Substitutions in a minibinder against an RNase H type-1 domain-containing protein

Target sequence: MIPVDVTVRVDGASRGNPGPSGAGAVVEFGDGRAPKELCAYLGETTNNVAEYRALLLALEEAARHEVSSLTVHSDSELLVRQLRGEYKVKAEHLRPLHAEAWRRLRVFPEVRILHVPREENRRADSLANLAIDQHRKG

Starting minibinder: MNKEWLRMILYFYAEGYLSKSEAYSYLERIKSNKSVSKKDQKIIETLQKGLKKTSDRTEIWNLFKKLAK

This is the structural model for those sequences.
């Protein structure tokens, strides 16, 4: 299997802060494979927890592949800056998620974490909201 | 040079998530990328020398911040 460059686009959605929350992720492959789309209902939680859990969902999928480089796109300034070591993780409830994110990121040979505008992250946002909507209908 | 990845590696070394040898290996991998400039190679080499000279993780993080700015 030939290693591939992977891009993941992640978004957390929360209906209230806290409120019903969902994770959305799109995993894109640099070799022309069709992207994988993921979502998960997170229960009642906060926006920032949802953002972290969306990342963890995406990293779990990415780790199933032979990855040469990983790029993460997020519209959460807080997530991006905390992962880059630019912003301290003060909230105690986020520290375990931040530590777990590192444990998953370190398996990749190279990682980039990029902030993107919300307009450029619409599919991940849609998937996060889909997870919430599907749970409410069940 | 992937400055965000370098920063993440050194931050997580400072936080105790990486051993000295692991941090050194990541730095070597970044340095071997053919798109890395001579200036950036010197920055990485200075950090690698620091890793060999001290076990104080905060000193390495502070050294990186001085070199990156």
């Amino acid at each position: 299997m030939i290693p591939v460059d992977v891009t993941v686009r992640v978004d957390g959605a929360s209906r209230g802060n806290p409120g019903p929350s969902g994770a959305g992720a799109v995993v894109e492959f640099g070799d022309g494979r069709a992207p994988k789309e993921l979502c998960a209902y997170l229960g009642e939680t906060t926006n920032n927890v949802a953002e972290y859990r969306a990342l963890l969902l995406a990293l779990e999928e990415a780790a199933r592949h032979e990855v040469s480089s990983l790029t993460v796109h997020s519209d959460s300034e807080l997530l991006v800056r905390q992962l880059r070591g630019e912003y301290k993780v003060k909230a105690e409830h986020l520290r375990p998620l931040h530590a777990e994110a590192w444990r998953r990121l370190r398996v990749f040979p190279e990682v980039r974490i990029l902030h993107v505008p919300r307009e450029e992250n619409r599919r991940a946002d849609s998937l996060a909201n889909l997870a919430i909507d599907q749970h409410r209908k069940g | 040079m992937n400055k965000e990845w370098l920063r993440m590696i050194l931050y997580f070394y400072a936080e105790g998530y990486l051993s000295k040898s692991e941090a050194y290996s990541y730095l070597e991998r970044i340095k071997s990328n053919k798109s890395v400039s001579k200036k950036d190679q010197k920055i990485i080499e200075t950090l690698q020398k620091g890793l060999k000279k001290t076990s104080d993780r905060t000193e390495i993080w502070n050294l990186f911040k001085k070199l990156a700015k």

All structures and effects on binding described here are computed predictions, not measurements.

With p.Met8Ile, p.Tyr17Asn and p.Glu22Ala in place in round 1, the target was predicted to be engaged less well than by the starting design, which remained the current lead. Binder Met8 had nestled against target Leu83, Arg84 and Ile113, Tyr17 had lain against target Ala99 and Trp102, and Glu22 had formed a salt bridge with target Arg106. The variant had no reliable pose, and no single substitution could be blamed.

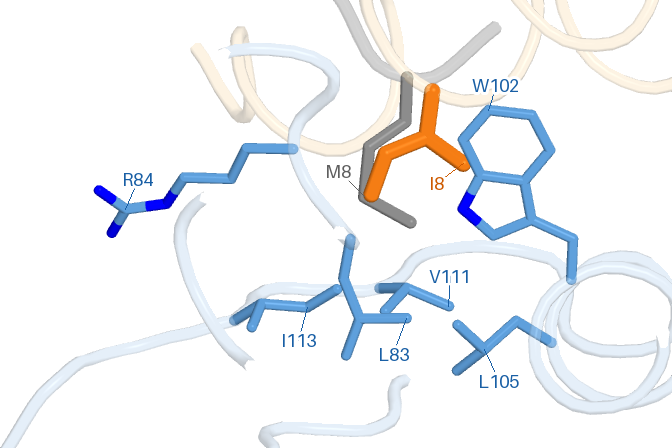
p.Met8Ile near target Leu83, Arg84 and Ile113, with the old side chain gray, the new one orange and target residues blue. The close-ups each come from a single predicted structure, whose polar contacts are dashed; the text counts only contacts that most of the models share.

For the p.Tyr26Thr variant in round 2, predicted affinity improved greatly, making it the current lead. In the binder's second helix, Tyr26 had hydrogen-bonded to the backbone of target Arg106, which the threonine only grazed. Meanwhile, binder Trp5 reached target Leu105, and binder Glu4 gained a salt bridge with target Arg84. Removing the bulky ring may have let the binder settle more favorably.

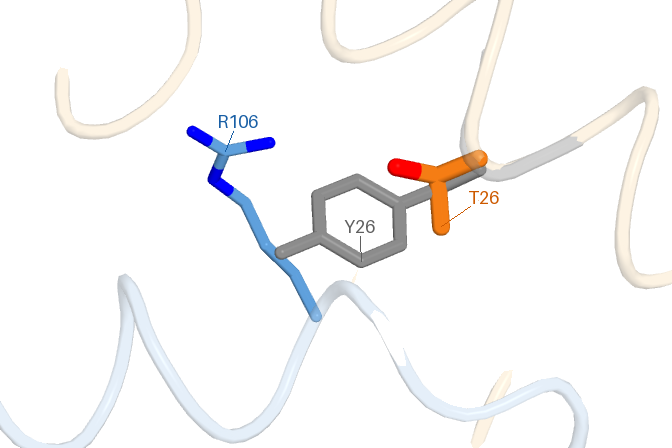
p.Tyr26Thr beside target Arg106, with the old binder laid onto the new pose.

Incorporating p.Trp5Phe, p.Glu15Val and p.Thr26Trp in round 3 sharply reduced predicted affinity. Binder Trp5 had sat among target Trp102, Leu105, Arg106, Glu110 and Val111 and hydrogen-bonded to the Pro109 backbone, while binder Glu15 had paired with target Lys88. The substitutions removed a donor and a charge and restored bulk at binder position 26. Any could have mattered, and no dependable pose emerged.

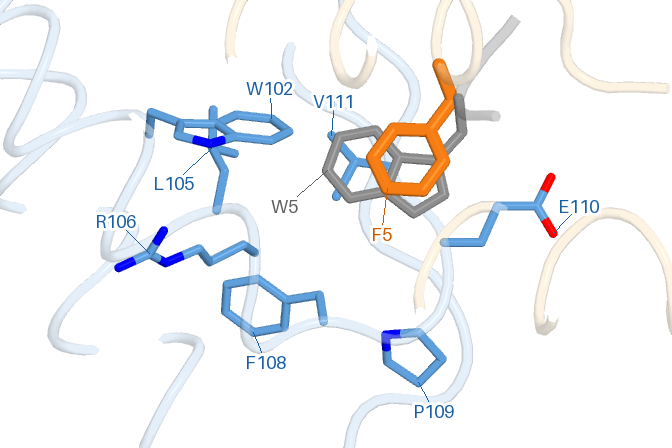
p.Trp5Phe with target Trp102, Leu105, Pro109 and Val111.

With p.Ile9Thr, p.Tyr17Arg and p.Arg29Gln in round 4, modelled engagement was far weaker than for the current lead. Binder Ile9 and Tyr17 had both touched target Trp102, and binder Arg29 had hydrogen-bonded to the target's Arg106 backbone. Lost nonpolar surface and shorter reach were plausible causes, but the variant could not be placed with confidence.

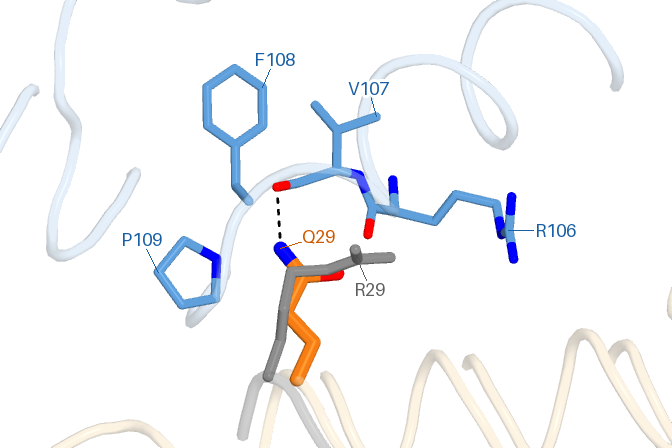
p.Arg29Gln near target Arg106, Val107, Phe108 and Pro109.

For the p.Leu18Ala variant in round 5, computed affinity declined steeply. The leucine, in the loop after the binder's first helix, had rested against target Arg106, whereas the alanine met target Trp102. Binder Ser25 and Thr26 gained hydrogen bonds to that arginine, but binder Asn2 lost its bond to target Glu110, and binder Trp5 its bond to target Pro109. In this background, the smaller residue seemed to shift the binder unfavorably.

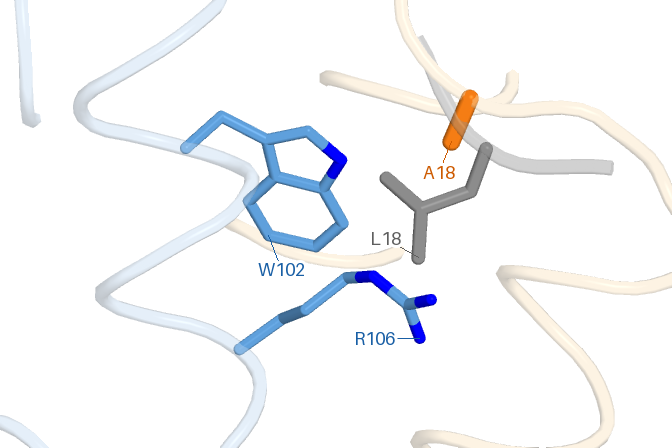
p.Leu18Ala with target Trp102 and Arg106.

Incorporating p.Glu4Asp, p.Trp5Phe and p.Thr46Val in round 6 lowered predicted affinity. Binder Asp4 kept the salt bridge with target Arg84, and binder position 46 stayed off the interface. Phe5 lost touch with target Leu105 and Arg106 and, lacking the indole NH, could not bond to the Pro109 backbone. That made it the likeliest cause, though it was not tested alone.

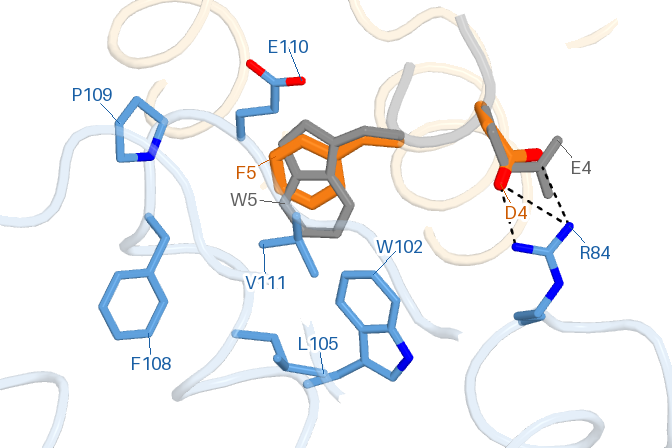
p.Trp5Phe and p.Glu4Asp with target Arg84, Leu105, Pro109 and Val111.

With p.Ile30Asn in round 7, the target was predicted to be better engaged, and this variant became the current lead. In the binder's second helix, isoleucine had only brushed target Pro109, while asparagine hydrogen-bonded to its backbone. Nearby, binder Asn33 gained contact with the same proline and a bond to the target's Ser68 backbone. An amide donor apparently suited this loop's exposed carbonyl better than a hydrocarbon did.

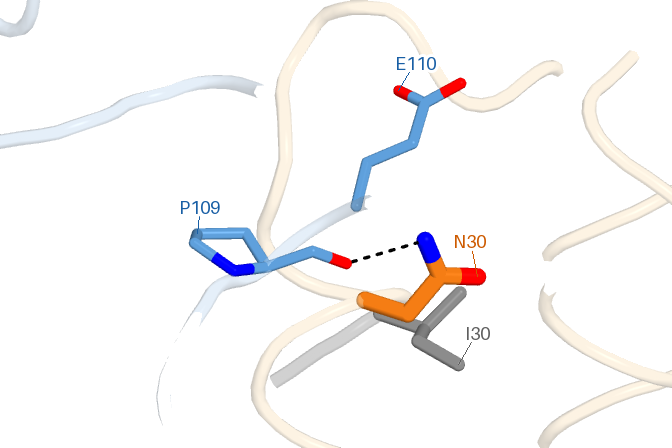
p.Ile30Asn beside target Pro109 and Glu110.

For the p.Thr46Ile variant in round 8, predicted affinity held about steady, and the current lead was retained. Neither side chain, in the binder's third helix, made lasting contact with the target, which probably explained the tolerance.

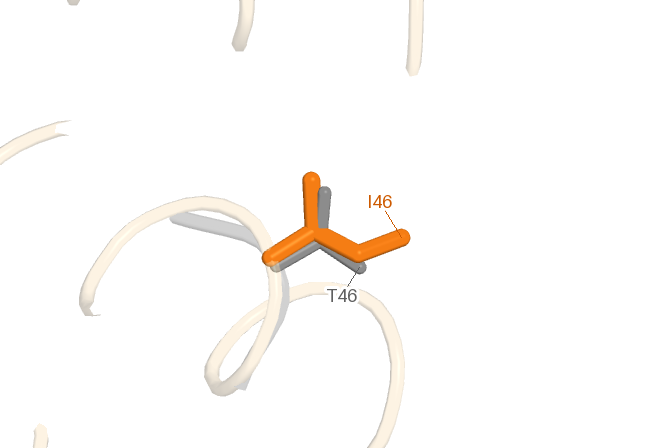
p.Thr46Ile, with no target residue close enough to draw.

Incorporating p.Glu4Gln, p.Arg7Asn and p.Leu18Ala in round 9 raised predicted affinity, and all were carried forward in the current lead. Binder Gln4 gave up the salt bridge with target Arg84 but lay against it and Ile113, hydrogen-bonding to the latter's backbone. Binder Asn7 kept the bond to the target's Arg84 backbone without placing a positive charge beside that arginine. Binder Ala18 touched target Trp102. Neutral amides plausibly fitted this patch well, but credit could not be divided. The same alanine had fared badly alone in an earlier background, so its effect may have depended on context.

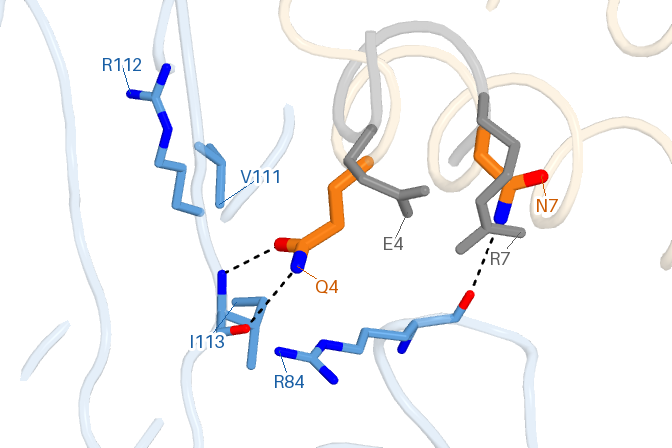
p.Glu4Gln and p.Arg7Asn with target Arg84, Val111, Arg112 and Ile113.

With p.Val36Ile in round 10, predicted engagement fell far below that of the current lead. Neither residue at this binder loop position made steady target contact, so direct interactions did not explain the result. The effect may have been indirect, since binder Thr26 lost contact with target Arg106, and binder Arg29 with target Val107 and Phe108.

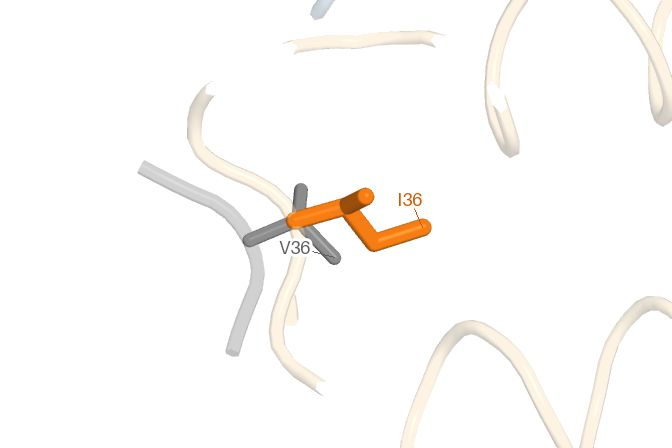
p.Val36Ile, with no target residue close enough to draw.

For the p.Asn2His variant in round 11, modelled affinity declined. Near the binder's N-terminus, Asn2 had hydrogen-bonded to target Glu110 and the Val111 backbone. Histidine made no stable contact, and binder Asn33 and Ser35 also lost their bonds to that glutamate, although binder Asn30 gained one. The compact amide seemed to match this target strand better than a ring.

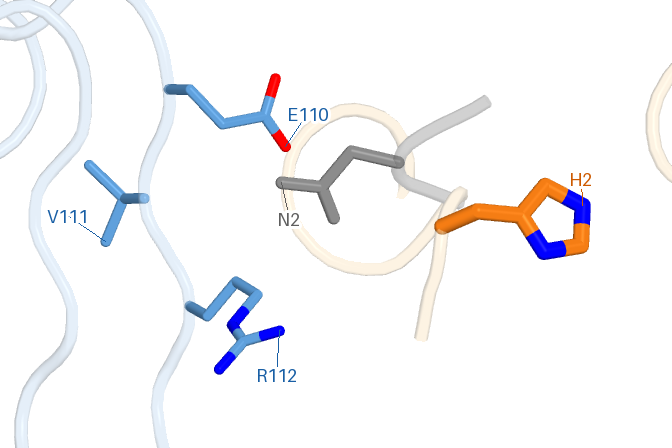
p.Asn2His with target Glu110, Val111 and Arg112.

Incorporating p.Tyr17His in round 12 reduced predicted affinity. From its binder loop, the tyrosine had leaned on His98 and Ala99 in a target helix, while histidine only skimmed them and Trp102. The smaller, more polar ring probably covered this surface less effectively.

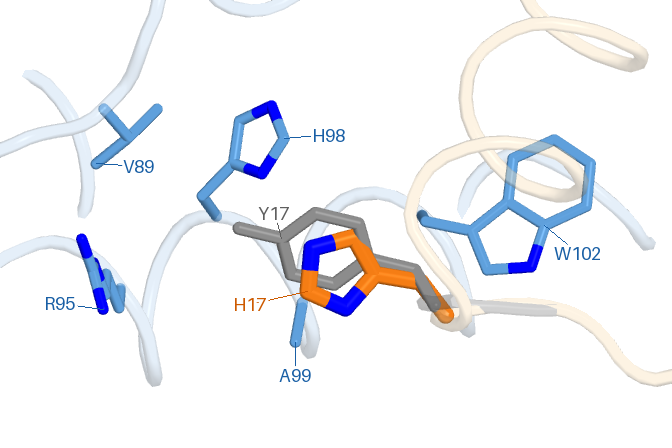
p.Tyr17His with target His98, Ala99 and Trp102.

With p.Arg29Ala in round 13, the target was predicted to be engaged far less well than by the current lead. In the binder's second helix, Arg29 had stretched along target Val107, Phe108 and Pro109 and hydrogen-bonded to the Arg106 backbone. Alanine reached none of them, and binder Asn30 and Asn33 lost their bonds to the target backbone too. Arginine's reach and bonding apparently outweighed any repulsion from target Arg106.

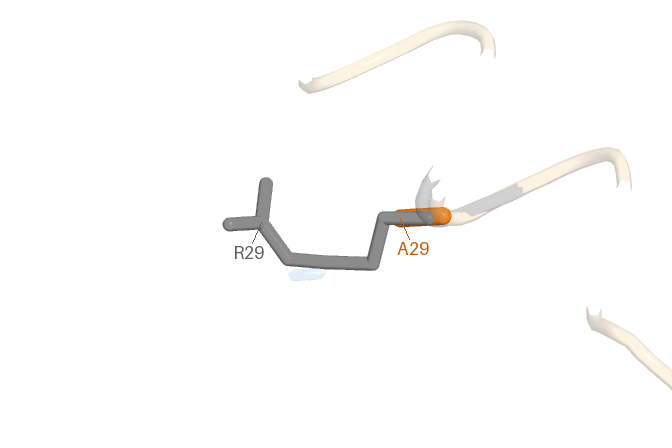
p.Arg29Ala, with the old binder laid onto the new pose and no target residue close enough to draw.

For the variant combining p.Asn2His, p.Tyr17His and p.Arg29Lys in round 14, computed affinity dropped sharply. Binder His2 hydrogen-bonded to target Glu110 and Arg112 but missed the Val111 backbone, and binder His17 bonded to target His98. Binder Lys29 kept its positive charge yet only grazed target Arg106 and Val107. Each histidine had already been unfavorable alone, so the lysine's share was uncertain.

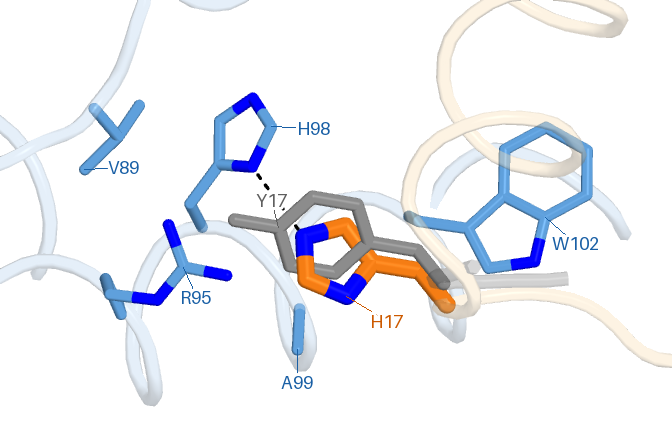
p.Tyr17His near target His98, Ala99 and Trp102.

Incorporating p.Phe12Tyr in round 15 left predicted affinity essentially unchanged, and it was not adopted. The ring, on the binder's first helix, stayed against target His98 and Trp102, while its new hydroxyl allowed hydrogen bonds to that histidine and the target's Leu83 backbone. However, binder Asn7 lost its bond to target Arg84, and binder Met8 slipped from target Leu83. Gains and losses may have cancelled.

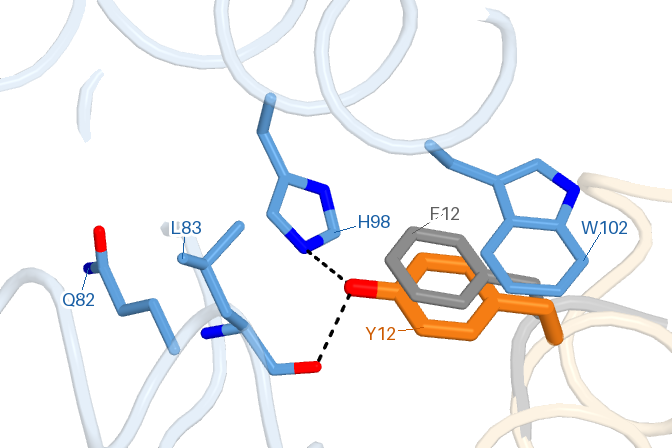
p.Phe12Tyr with target Leu83, His98 and Trp102.

With p.Leu10Ile, p.Tyr17His and p.Arg29Lys in round 16, modelled engagement was much poorer than for the current lead. Binder position 10 stayed clear of the target, and His17 again bonded to target His98. Lys29 again lacked the bond to the target's Arg106 backbone. The loss exceeded that from p.Tyr17His alone, casting suspicion on the lysine, although an indirect effect of Ile10 remained possible.

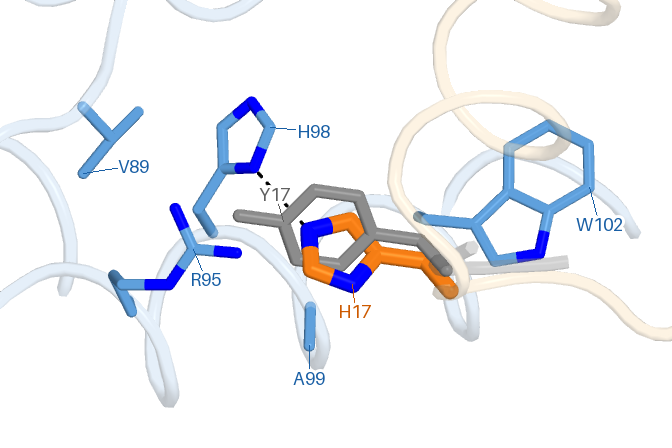
p.Tyr17His alongside target His98, Ala99 and Trp102.

For the p.Asn2Ser variant in round 17, predicted affinity fell markedly. Binder Ser2 bonded to target Glu110 only through its own backbone, and the link to target Val111 disappeared. Farther away, binder Thr26 left target Trp102 and Arg106. Like histidine, serine seemed unable to reproduce the way asparagine bridged neighboring target residues.

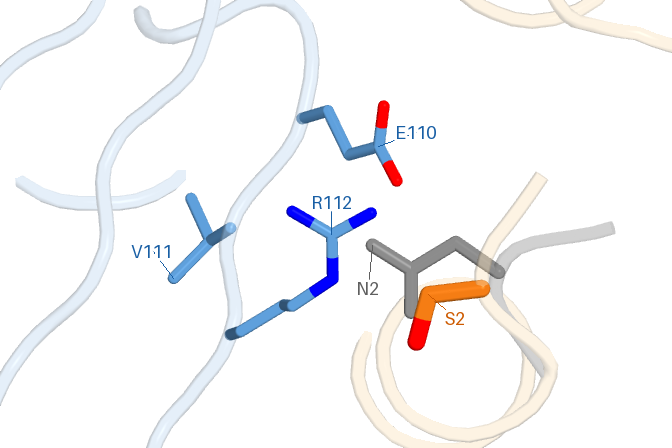
p.Asn2Ser with target Glu110, Val111 and Arg112.

Incorporating p.Met8Leu in round 18 greatly reduced predicted affinity. From the binder's first helix, methionine had fitted against target Leu83, Arg84 and Ile113, whereas the leucine variant yielded no trustworthy pose. Both residues are hydrophobic, so the site probably preferred a flexible, unbranched chain, a reading consistent with the isoleucine variant of round 1.

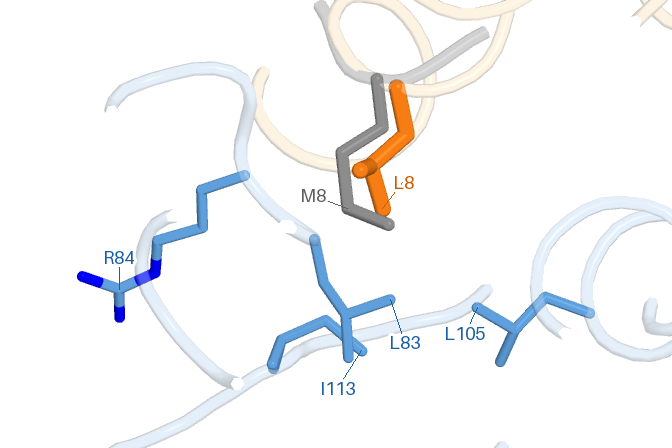
p.Met8Leu with target Leu83, Arg84, Leu105 and Ile113.

With p.Arg29Trp in round 19, predicted engagement was far weaker than for the current lead. Of the arginine's target partners, tryptophan kept only Pro109. Binder Asn30 lost its bond to that proline, and binder Thr26 lost contact with target Trp102 and Arg106. Bulk alone apparently could not replace a long, flexible hydrogen-bond donor.

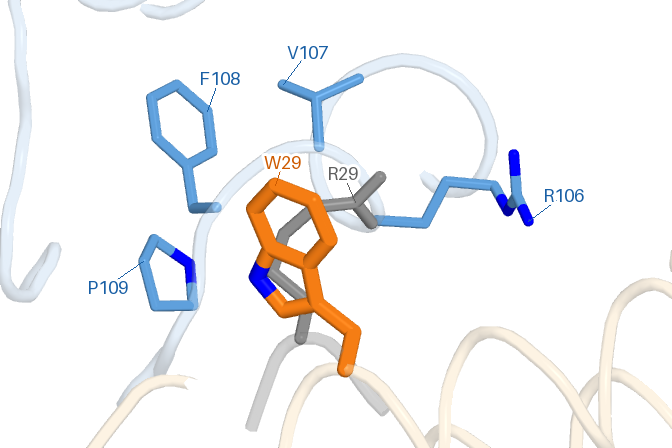
p.Arg29Trp with target Arg106, Val107, Phe108 and Pro109.

The best design overall came from round 9 and carried p.Glu4Gln, p.Arg7Asn, p.Leu18Ala, p.Tyr26Thr and p.Ile30Asn. It was predicted to bind far better than the starting design, with a confidently modelled interface.

Final sequence: MNKQWLNMILYFYAEGYASKSEAYSTLERNKSNKSVSKKDQKIIETLQKGLKKTSDRTEIWNLFKKLAK

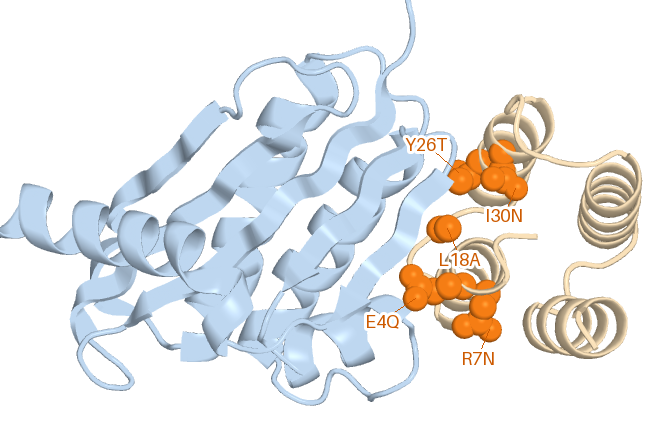
The whole final complex, with the target pale blue, the binder pale orange and side chains that differ from the start as orange spheres.

The predictions favored a binder that covered the target's helical surface with well-fitted hydrophobic side chains. Binder Met8 met target Leu83 and Ile113, and binder Trp5 met target Leu105 and Val111 while bonding to the Pro109 backbone. Around target His98, Ala99 and Trp102, they favored phenylalanine or tyrosine at binder position 12 and tyrosine at 17.

They also favored hydrogen bonds to exposed target backbone: binder Asn2 to target Val111, binder Arg29 to target Arg106, and binder Asn30 to target Pro109. Neutral amides at binder positions 4 and 7 appeared to suit target Arg84 and Ile113, though they were tested only together with Ala18. At binder position 26, threonine was strongly preferred to tyrosine.

The predictions argued against branching at binder position 8, large rings at 26, histidine at 17, and the tested replacements for Asn2 and Arg29, with weaker evidence against phenylalanine at 5. Distance from the target was no guarantee of tolerance, since binder position 46 accepted isoleucine while position 36 did not.